Substitutions in a minibinder against a hemerythrin-like protein

The target is a hemerythrin-like domain-containing protein from Bacteroidota.

Target sequence: MENQTYNIATLHKEIVEWKELVLLVRDEIAIFEHQLGELLSSPQEMDVMQFAQHFESQFIRHKEVSDELFHDLKIADHNLKVILERNPEMESVEGLDHEELRDRVQTYEKLFNELKGNYRHFLAAALS

Starting binder sequence: MSDEEMKDAIRRLLRGIDDPEARRRYEALLIDEMRFMRGQGYSDEQILSILAEFVERFRARLQ

The predicted pose of the binder on its target:
């Protein structure tokens, strides 16, 4: 696969947007964890308890992935700032690592939306 | 409360967030969550209490 060169301002804008996306996902997971805690504050059937524990584990895992991705996005943002400081007239850089980050963010968002849909279906059934 | 009154309450919770783009994104998130929770039988009071708690967390991270 060939590297492509990218406008640095565009790369920075995307990284900022991706960092904000990860923060929004993390906040939404916190809302889901609160809802799940309220469900479990009263006795539940065994199958509801087992699904609830499954989703709790999934939320923990997604938060770990969120934190790892956010860390890598912070590093990428910092690296672009260093490049601009050292080469203020530079407008373009090779973006292979950026394409890999874009793929990770797209996959991250897709998997979260699938988890959200599954969780909401479960919660609706458990509260009915 | 009406749907519009709930949306207005959500917007008021978000007034402490200075970045207009961030406010729009969090507003969309909270409205979506509000509609889902109403469909599940949460009271409007419960919904706003939950959302207010999480707005404080949003604000802290944006600082």
């Amino acid at each position: 696969m060939e590297n492509q060169t990218y406008n640095i301002a565009t790369l920075h804008k995307e990284i900022v947007e991706w960092k904000e996306l990860v923060l929004l996902v993390r906040d939404e997971i916190a809302i889901f964890e609160h809802q799940l805690g309220e469900l479990l504050s009263s006795p539940q059937e065994m199958d509801v308890m087992q699904f609830a524990q499954h989703f709790e584990s999934q939320f923990i895992r997604h938060k770990e992935v969120s934190d790892e991705l956010f860390h890598d996005l912070k590093i990428a943002d910092h690296n672009l700032k260093v490049i601009l400081e050292r080469n203020p007239e530079m407008e373009s850089v090779e973006g292979l690592d950026h394409e890999e980050l874009r793929d990770r963010v797209q996959t991250y968002e897709k998997l979260f939306n699938e988890l959200k849909g599954n969780y909401r279906h479960f919660l609706a059934a458990a509260l009915s | 409360m009406s749907d519009e009154e709930m949306k207005d309450a959500i917007r008021r919770l978000l007034r402490g967030i200075d970045d207009p783009e961030a406010r729009r994104r969090y507003e969309a998130l909270l409205i979506d969550e509000m509609r889902f929770m109403r469909g599940q039988g949460y009271s409007d009071e419960q919904i706003l209490s939950i959302l207010a708690e999480f707005v404080e967390r949003f604000r802290a991270r944006l600082q």

All structures and binding effects here are computed rather than measured, and may be mistaken.

1. The first mutant carries R25L, and its predicted binding to the target drops. In the starting design, R25 on binder helix 2 lies against target E20 and L24 and forms a salt bridge with E20. Leucine cannot pair with a carboxylate, but the mutant has no reliably placed complex to inspect, so the cause remains uncertain. The starting design stays as the reference, the best design so far.

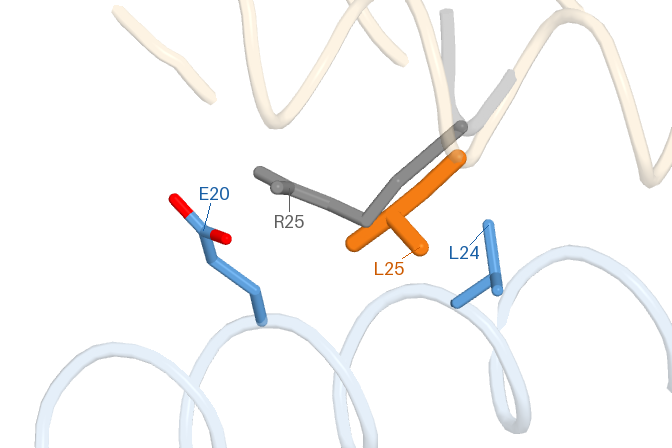
R25L beside target E20 and L24, with the old side chain in gray, the new one in orange and target residues in blue. Each close-up shows one of several predicted models, with close polar atoms joined by dashes; a bond that most other predictions lack is treated as absent in the text.

2. A22I with I50L appears to improve predicted binding. Position 22, on binder helix 2, makes no lasting contact with either side chain. On helix 3, L50 rests against target H34 as isoleucine did, and elsewhere binder Y26 gains packing against target D27. The gain may reflect a subtly better fit, but it cannot be assigned to either substitution alone. Both enter the reference.

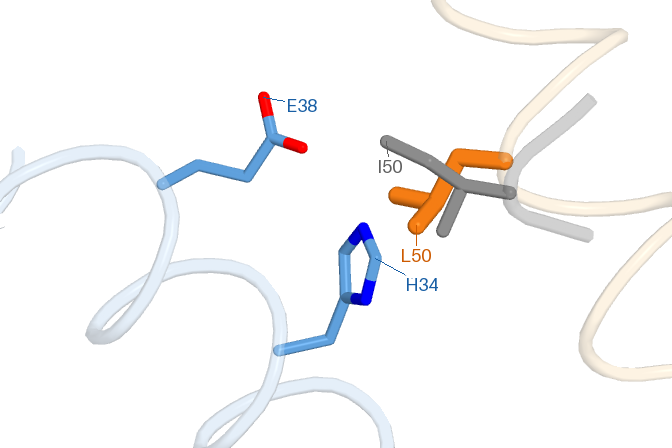
I50L with target H34 and E38.

3. Introducing R25K greatly increases the binder's computed affinity. Arginine's salt bridge to target E20 gives way to a lysine that only grazes target E17 and L24, while binder F58 gains packing against target L23 and L24. Lysine's own contacts do not explain so large a change. Perhaps the smaller cation lets helix 3 settle against those leucines. K25 is carried forward.

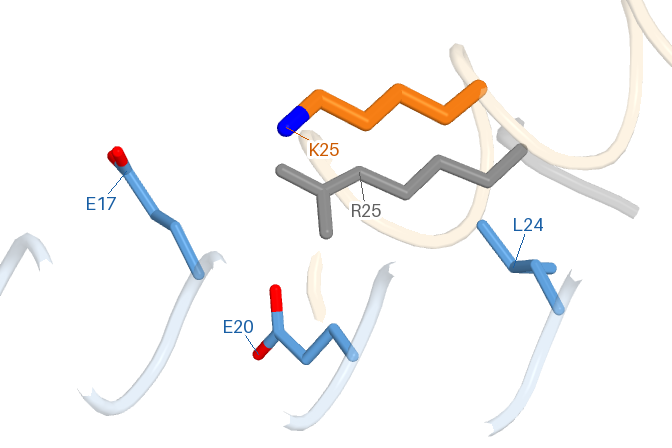
R25K with target E17, E20 and L24.

4. With L29M, modelled binding rises. This helix 2 position lies against target L24 and E28 both before and after. Binder E33 gains packing against target E28, while binder F58 loses its recent contacts with the target leucines. Methionine is longer and more flexible than leucine and may follow this surface more closely, although the contacts alone do not show why it is preferred. M29 joins the reference.

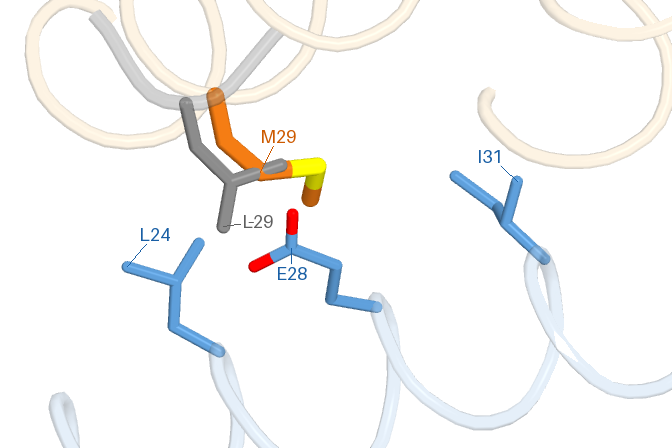
L29M with target L24, E28 and I31.

5. The combination Q40V, Y42F, F54I and F58K appears to improve predicted binding. On binder helix 2, V40 keeps glutamine's contacts with target A124 and L127. In the following loop, F42 exchanges tyrosine's hydrogen bond to target E38 for packing against target Q35, E38 and L127. On helix 3, I54 touches target D27 and I31, where phenylalanine covered A30, I31 and H34. Binder K58 gives up the old ring's contacts with target D27 and I31 and forms a salt bridge with target E20.

Elsewhere, binder M29 and L50 reach target I31, and binder M37 reaches target Q35. Binder K25 loses a bridge it had acquired to target E20, and binder D19 no longer sits close to that like charge. Better nonpolar packing and less repulsion could both contribute, but no substitution is isolated. All four pass into the reference.

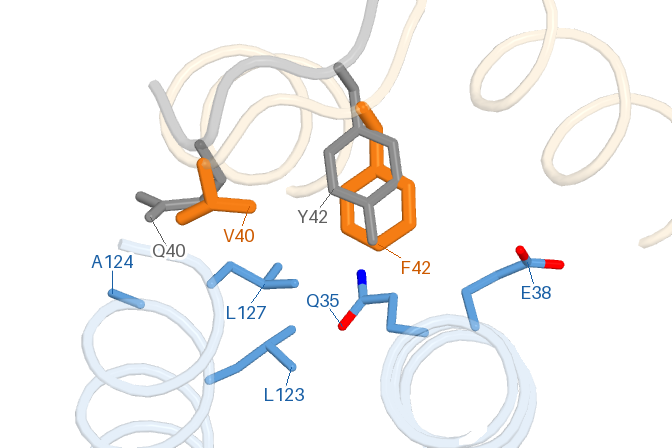
Y42F and Q40V with target Q35, E38, L123, A124 and L127.

6. Introducing E33Q, F42M, I54F and R61V decreases the expected affinity. On binder helix 2, Q33 hydrogen-bonds to target E28, Q35 and R120 but lacks glutamate's salt bridge to R120. Binder M42 loses the ring's packing, V61 on helix 3 loses arginine's bridge to target D27, and F54 keeps isoleucine's partners. Target E20 now pairs with binder K25 instead of K58 and has the like-charged binder E21 nearby. Several of these changes could add up to the loss. The reference is unchanged.

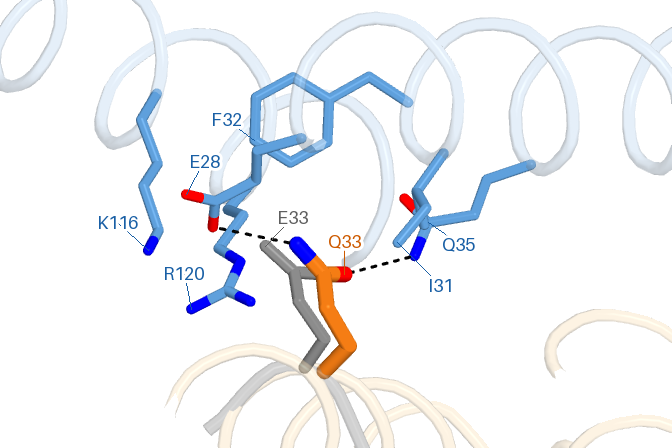
E33Q with target E28, I31, F32, Q35, K116 and R120.

7. With R61Y, modelled binding holds steady. The salt bridge from binder R61 to target D27 disappears, and the tyrosine leans on target L23 instead. Binder R57, one helical turn away, takes up a bridge to D27, which may compensate. The substitution is not kept.

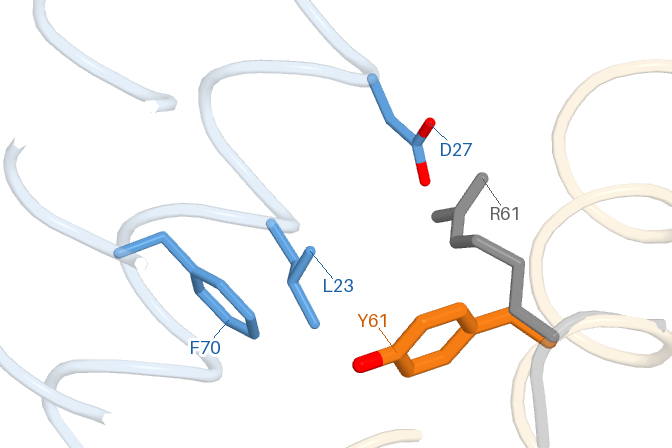
R61Y with target L23, D27 and F70.

8. The set M29L, V40Q, F42Y and L50I appears to impair predicted binding. Each restores a starting residue. Binder L29 no longer reaches target I31, and Y42 keeps target L127 but loses Q35 and E38. Binder Q40 and I50 retain the existing partners. A new hydrogen bond from binder E53 to target H34 and packing of binder I54 against target A30 seem insufficient to compensate. The result supports the reference residues as a group, and they stay.

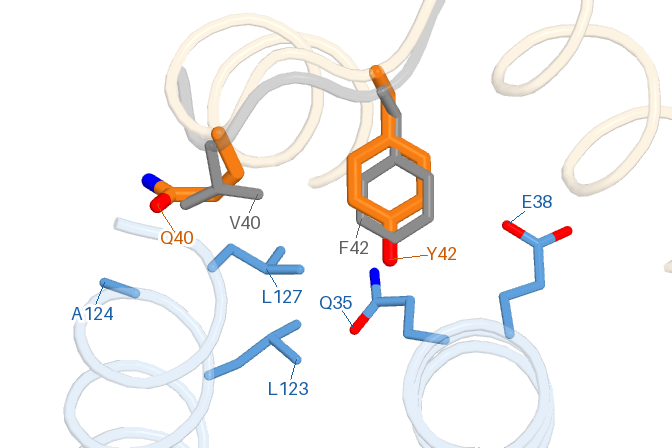
F42Y and V40Q with target Q35, E38, L123, A124 and L127.

9. Introducing D32L and L50Y sharply decreases computed affinity. D32, on binder helix 2, forms salt bridges with target K116 and R120 despite lying near the acidic target E28, whereas leucine finds no stable partner. Binder Y50 still meets target I31 and H34, but binder E33 loses its packing against target E28 and its hydrogen bond to Q35. Removing an acid from a basic patch is a plausible cause, though the bulkier tyrosine may also disturb the fit. Neither substitution is retained.

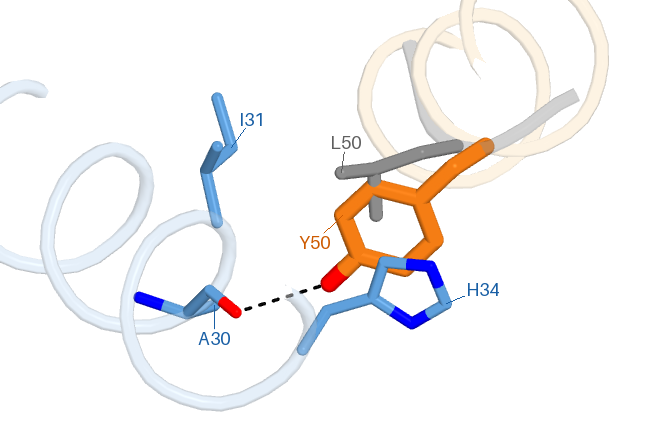
L50Y with target A30, I31 and H34.

10. With M29K, F36W, M37Y and K58I, modelled binding drops steeply. In the reference, binder M29 lies against target L24, E28 and I31. Further along helix 2, F36 meets target R120 and L123 and M37 meets target Q35, while binder K58 pairs with target E20. The mutant cannot be placed with confidence, so its contacts are unknown. It puts a charge at a packing site, enlarges neighboring interface residues and removes a salt-bridging lysine, any of which might be costly. The reference stands.

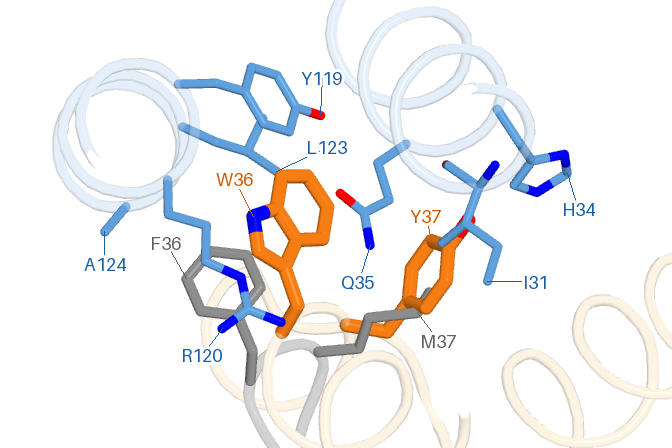
F36W and M37Y, laid onto the reference pose, with target I31, H34, Q35, Y119, R120, L123 and A124.

11. K25F with E33A appears to have little effect on predicted binding. Binder F25 only brushes target L24, as lysine does. Binder A33 still touches target I31 but gives up packing against E28, the hydrogen bond to Q35 and the bridge to R120. It also removes a negative charge from beside target E28, so relief of repulsion may balance those losses. Neither is carried forward.

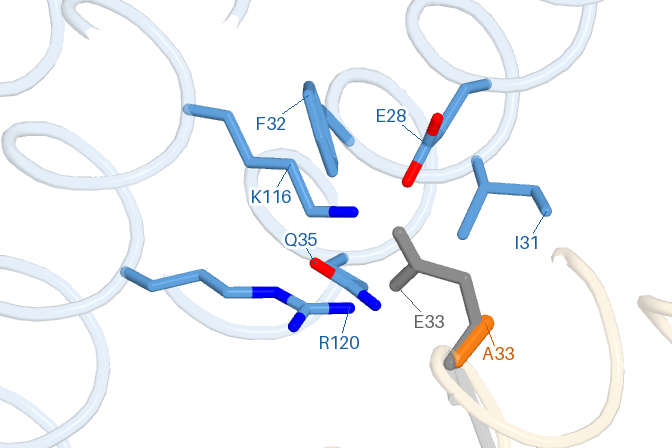
E33A with target E28, I31, F32, Q35, K116 and R120.

12. Introducing E33Y and L51S decreases the expected affinity. Binder Y33 hydrogen-bonds to target E28 and spreads across E28, I31, F32, K116 and R120, while S51 on helix 3 loses leucine's faint touch on target I31. Binder R57 gains a bridge to target D27, and binder D32 is no longer close to target E28. These seemingly favorable shifts do not explain the decline. The ring may crowd the site, or serine may weaken the binder's own helix. The reference is kept.

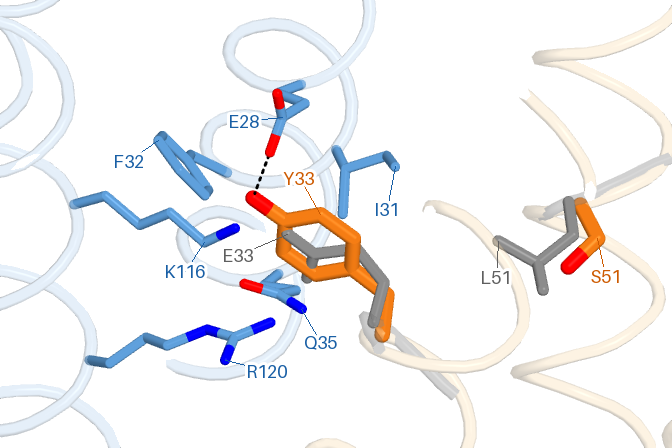
E33Y and L51S with target E28, I31, F32, Q35, K116 and R120.

13. With R57M, modelled binding stays about level. R57 on binder helix 3 only skims target A30, and methionine makes no persistent contact, although binder I54 now packs against A30. Position 57 seems to contribute little while binder R61 is there to pair with target D27. The reference keeps its arginine.

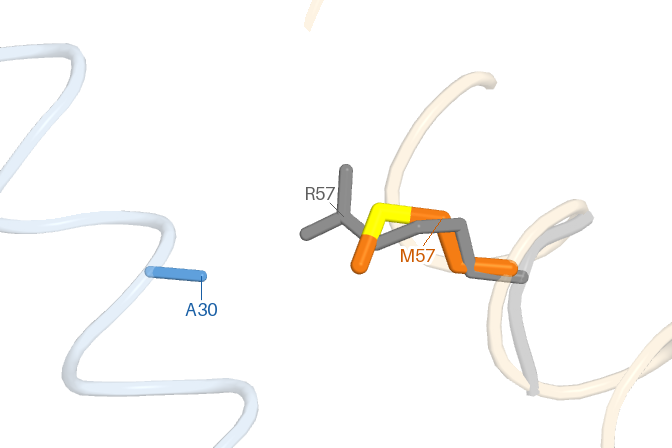
R57M with target A30.

14. The combination E5D, R12E, V40Q and R61A appears to leave predicted binding much the same. Positions 5 and 12, on binder helix 1, have no stable target contact before or after. Binder Q40 keeps target A124 but loses L127, and A61 gives up the bridge to target D27. Unless opposing effects cancel, neither lost contact is essential. None of the four is adopted.

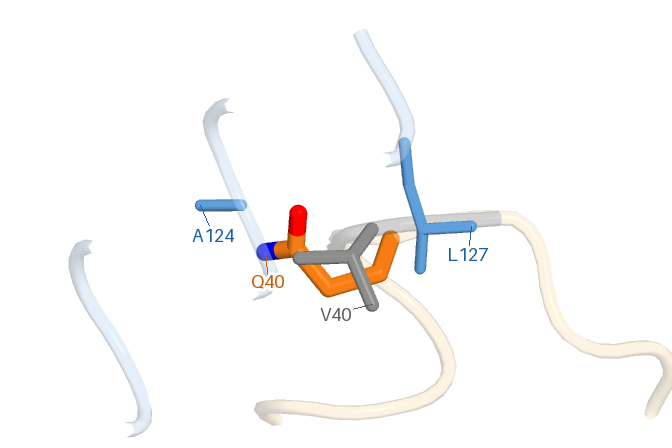
V40Q with target A124 and L127.

15. Introducing F42V leaves computed affinity essentially unchanged. The short valine in the binder loop loses the ring's contacts with target Q35, E38 and L127. Binder M29 also loses target I31, while binder E33 trades its hydrogen bond to target Q35 for a salt bridge to K116. That bridge may offset the lost packing, or the ring may matter less than its contacts suggest. F42 remains in the reference.

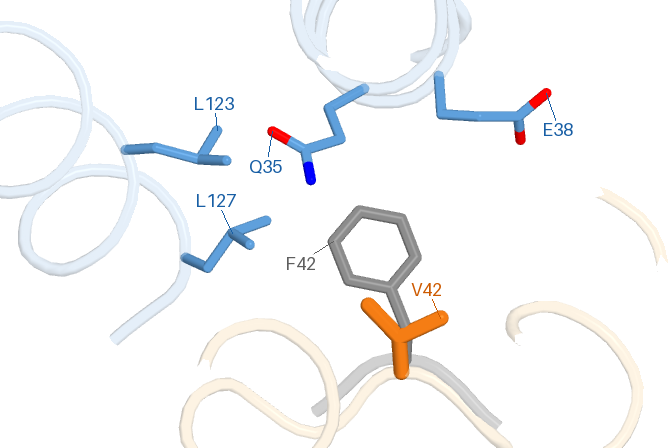
F42V with target Q35, E38, L123 and L127.

16. With L51E, modelled binding holds steady. Binder L51 scarcely reaches target I31, and glutamate makes no lasting contact, while binder R57 gains a bridge to target D27. Tolerance of a charge here hints that tyrosine was the larger problem in mutant 12, although serine and glutamate need not behave alike in a helix. The reference retains L51.

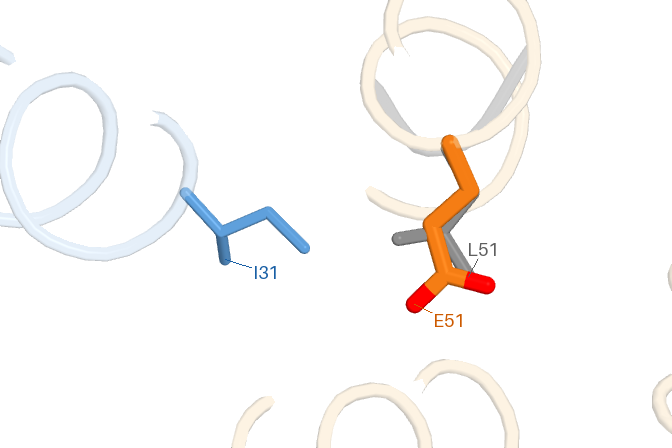
L51E with target I31.

17. I22N appears to have no appreciable effect on predicted binding. In the current reference, binder I22 rests against target E20, and asparagine reduces this to a glancing touch. Acceptance of a polar side chain suggests that nonpolar packing at this edge adds little. The substitution is not carried forward.

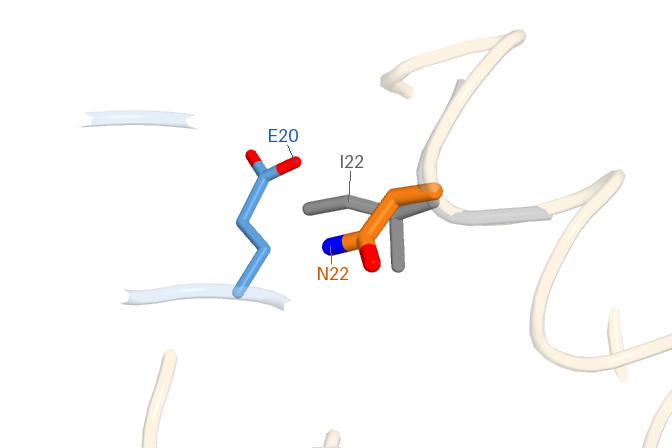
I22N with target E20.

The best design overall is mutant 5, which differs from the start by A22I, R25K, L29M, Q40V, Y42F, I50L, F54I and F58K. It is predicted to bind far better than the starting design, and its interface is modelled with confidence.

Final binder sequence: MSDEEMKDAIRRLLRGIDDPEIRRKYEAMLIDEMRFMRGVGFSDEQILSLLAEIVERKRARLQ

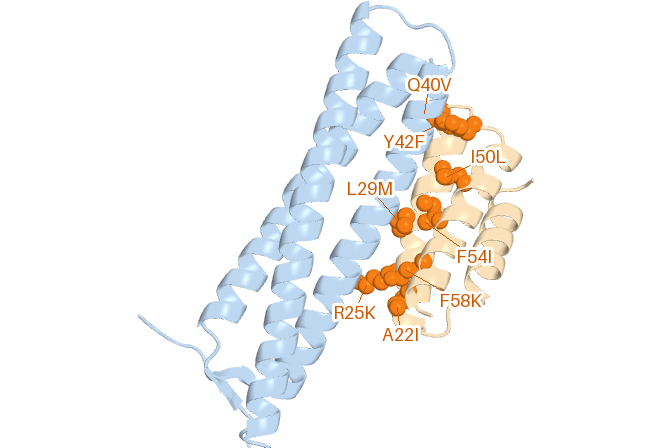
The whole final complex, with the target in pale blue, the binder in pale orange and side chains that differ from the start as orange spheres.

For this target, the predictions favor a binder whose helices 2 and 3 cover the surface around target L24, I31 and H34 with moderately sized nonpolar side chains. Methionine at binder position 29 is preferred to leucine in a direct comparison, whereas L50 and I54 are supported only as members of groups. Binder Y26 lies across target L24 and D27, and binder F36 across target R120 and L123, though neither ring is tested alone.

Around this packing, the favored design places complementary charges: binder D32 faces target K116 and R120, and binder K58 faces target E20. Each is missing from a mutant with a large predicted loss, but always alongside other substitutions. At binder position 25, lysine is strongly preferred to arginine and leucine fares worse than arginine, yet phenylalanine is tolerated in a later background with E33A, so charge alone is not the rule.

Binder positions 22, 42, 51, 57 and 61 each accept a quite different side chain with little predicted effect, and A33 and Q40 are tolerated in certain combinations. The predictions disfavor combinations that strip the charge from binder position 32 or 58, put one at 29, or add larger aromatic rings at 33, 36, 37 or 50.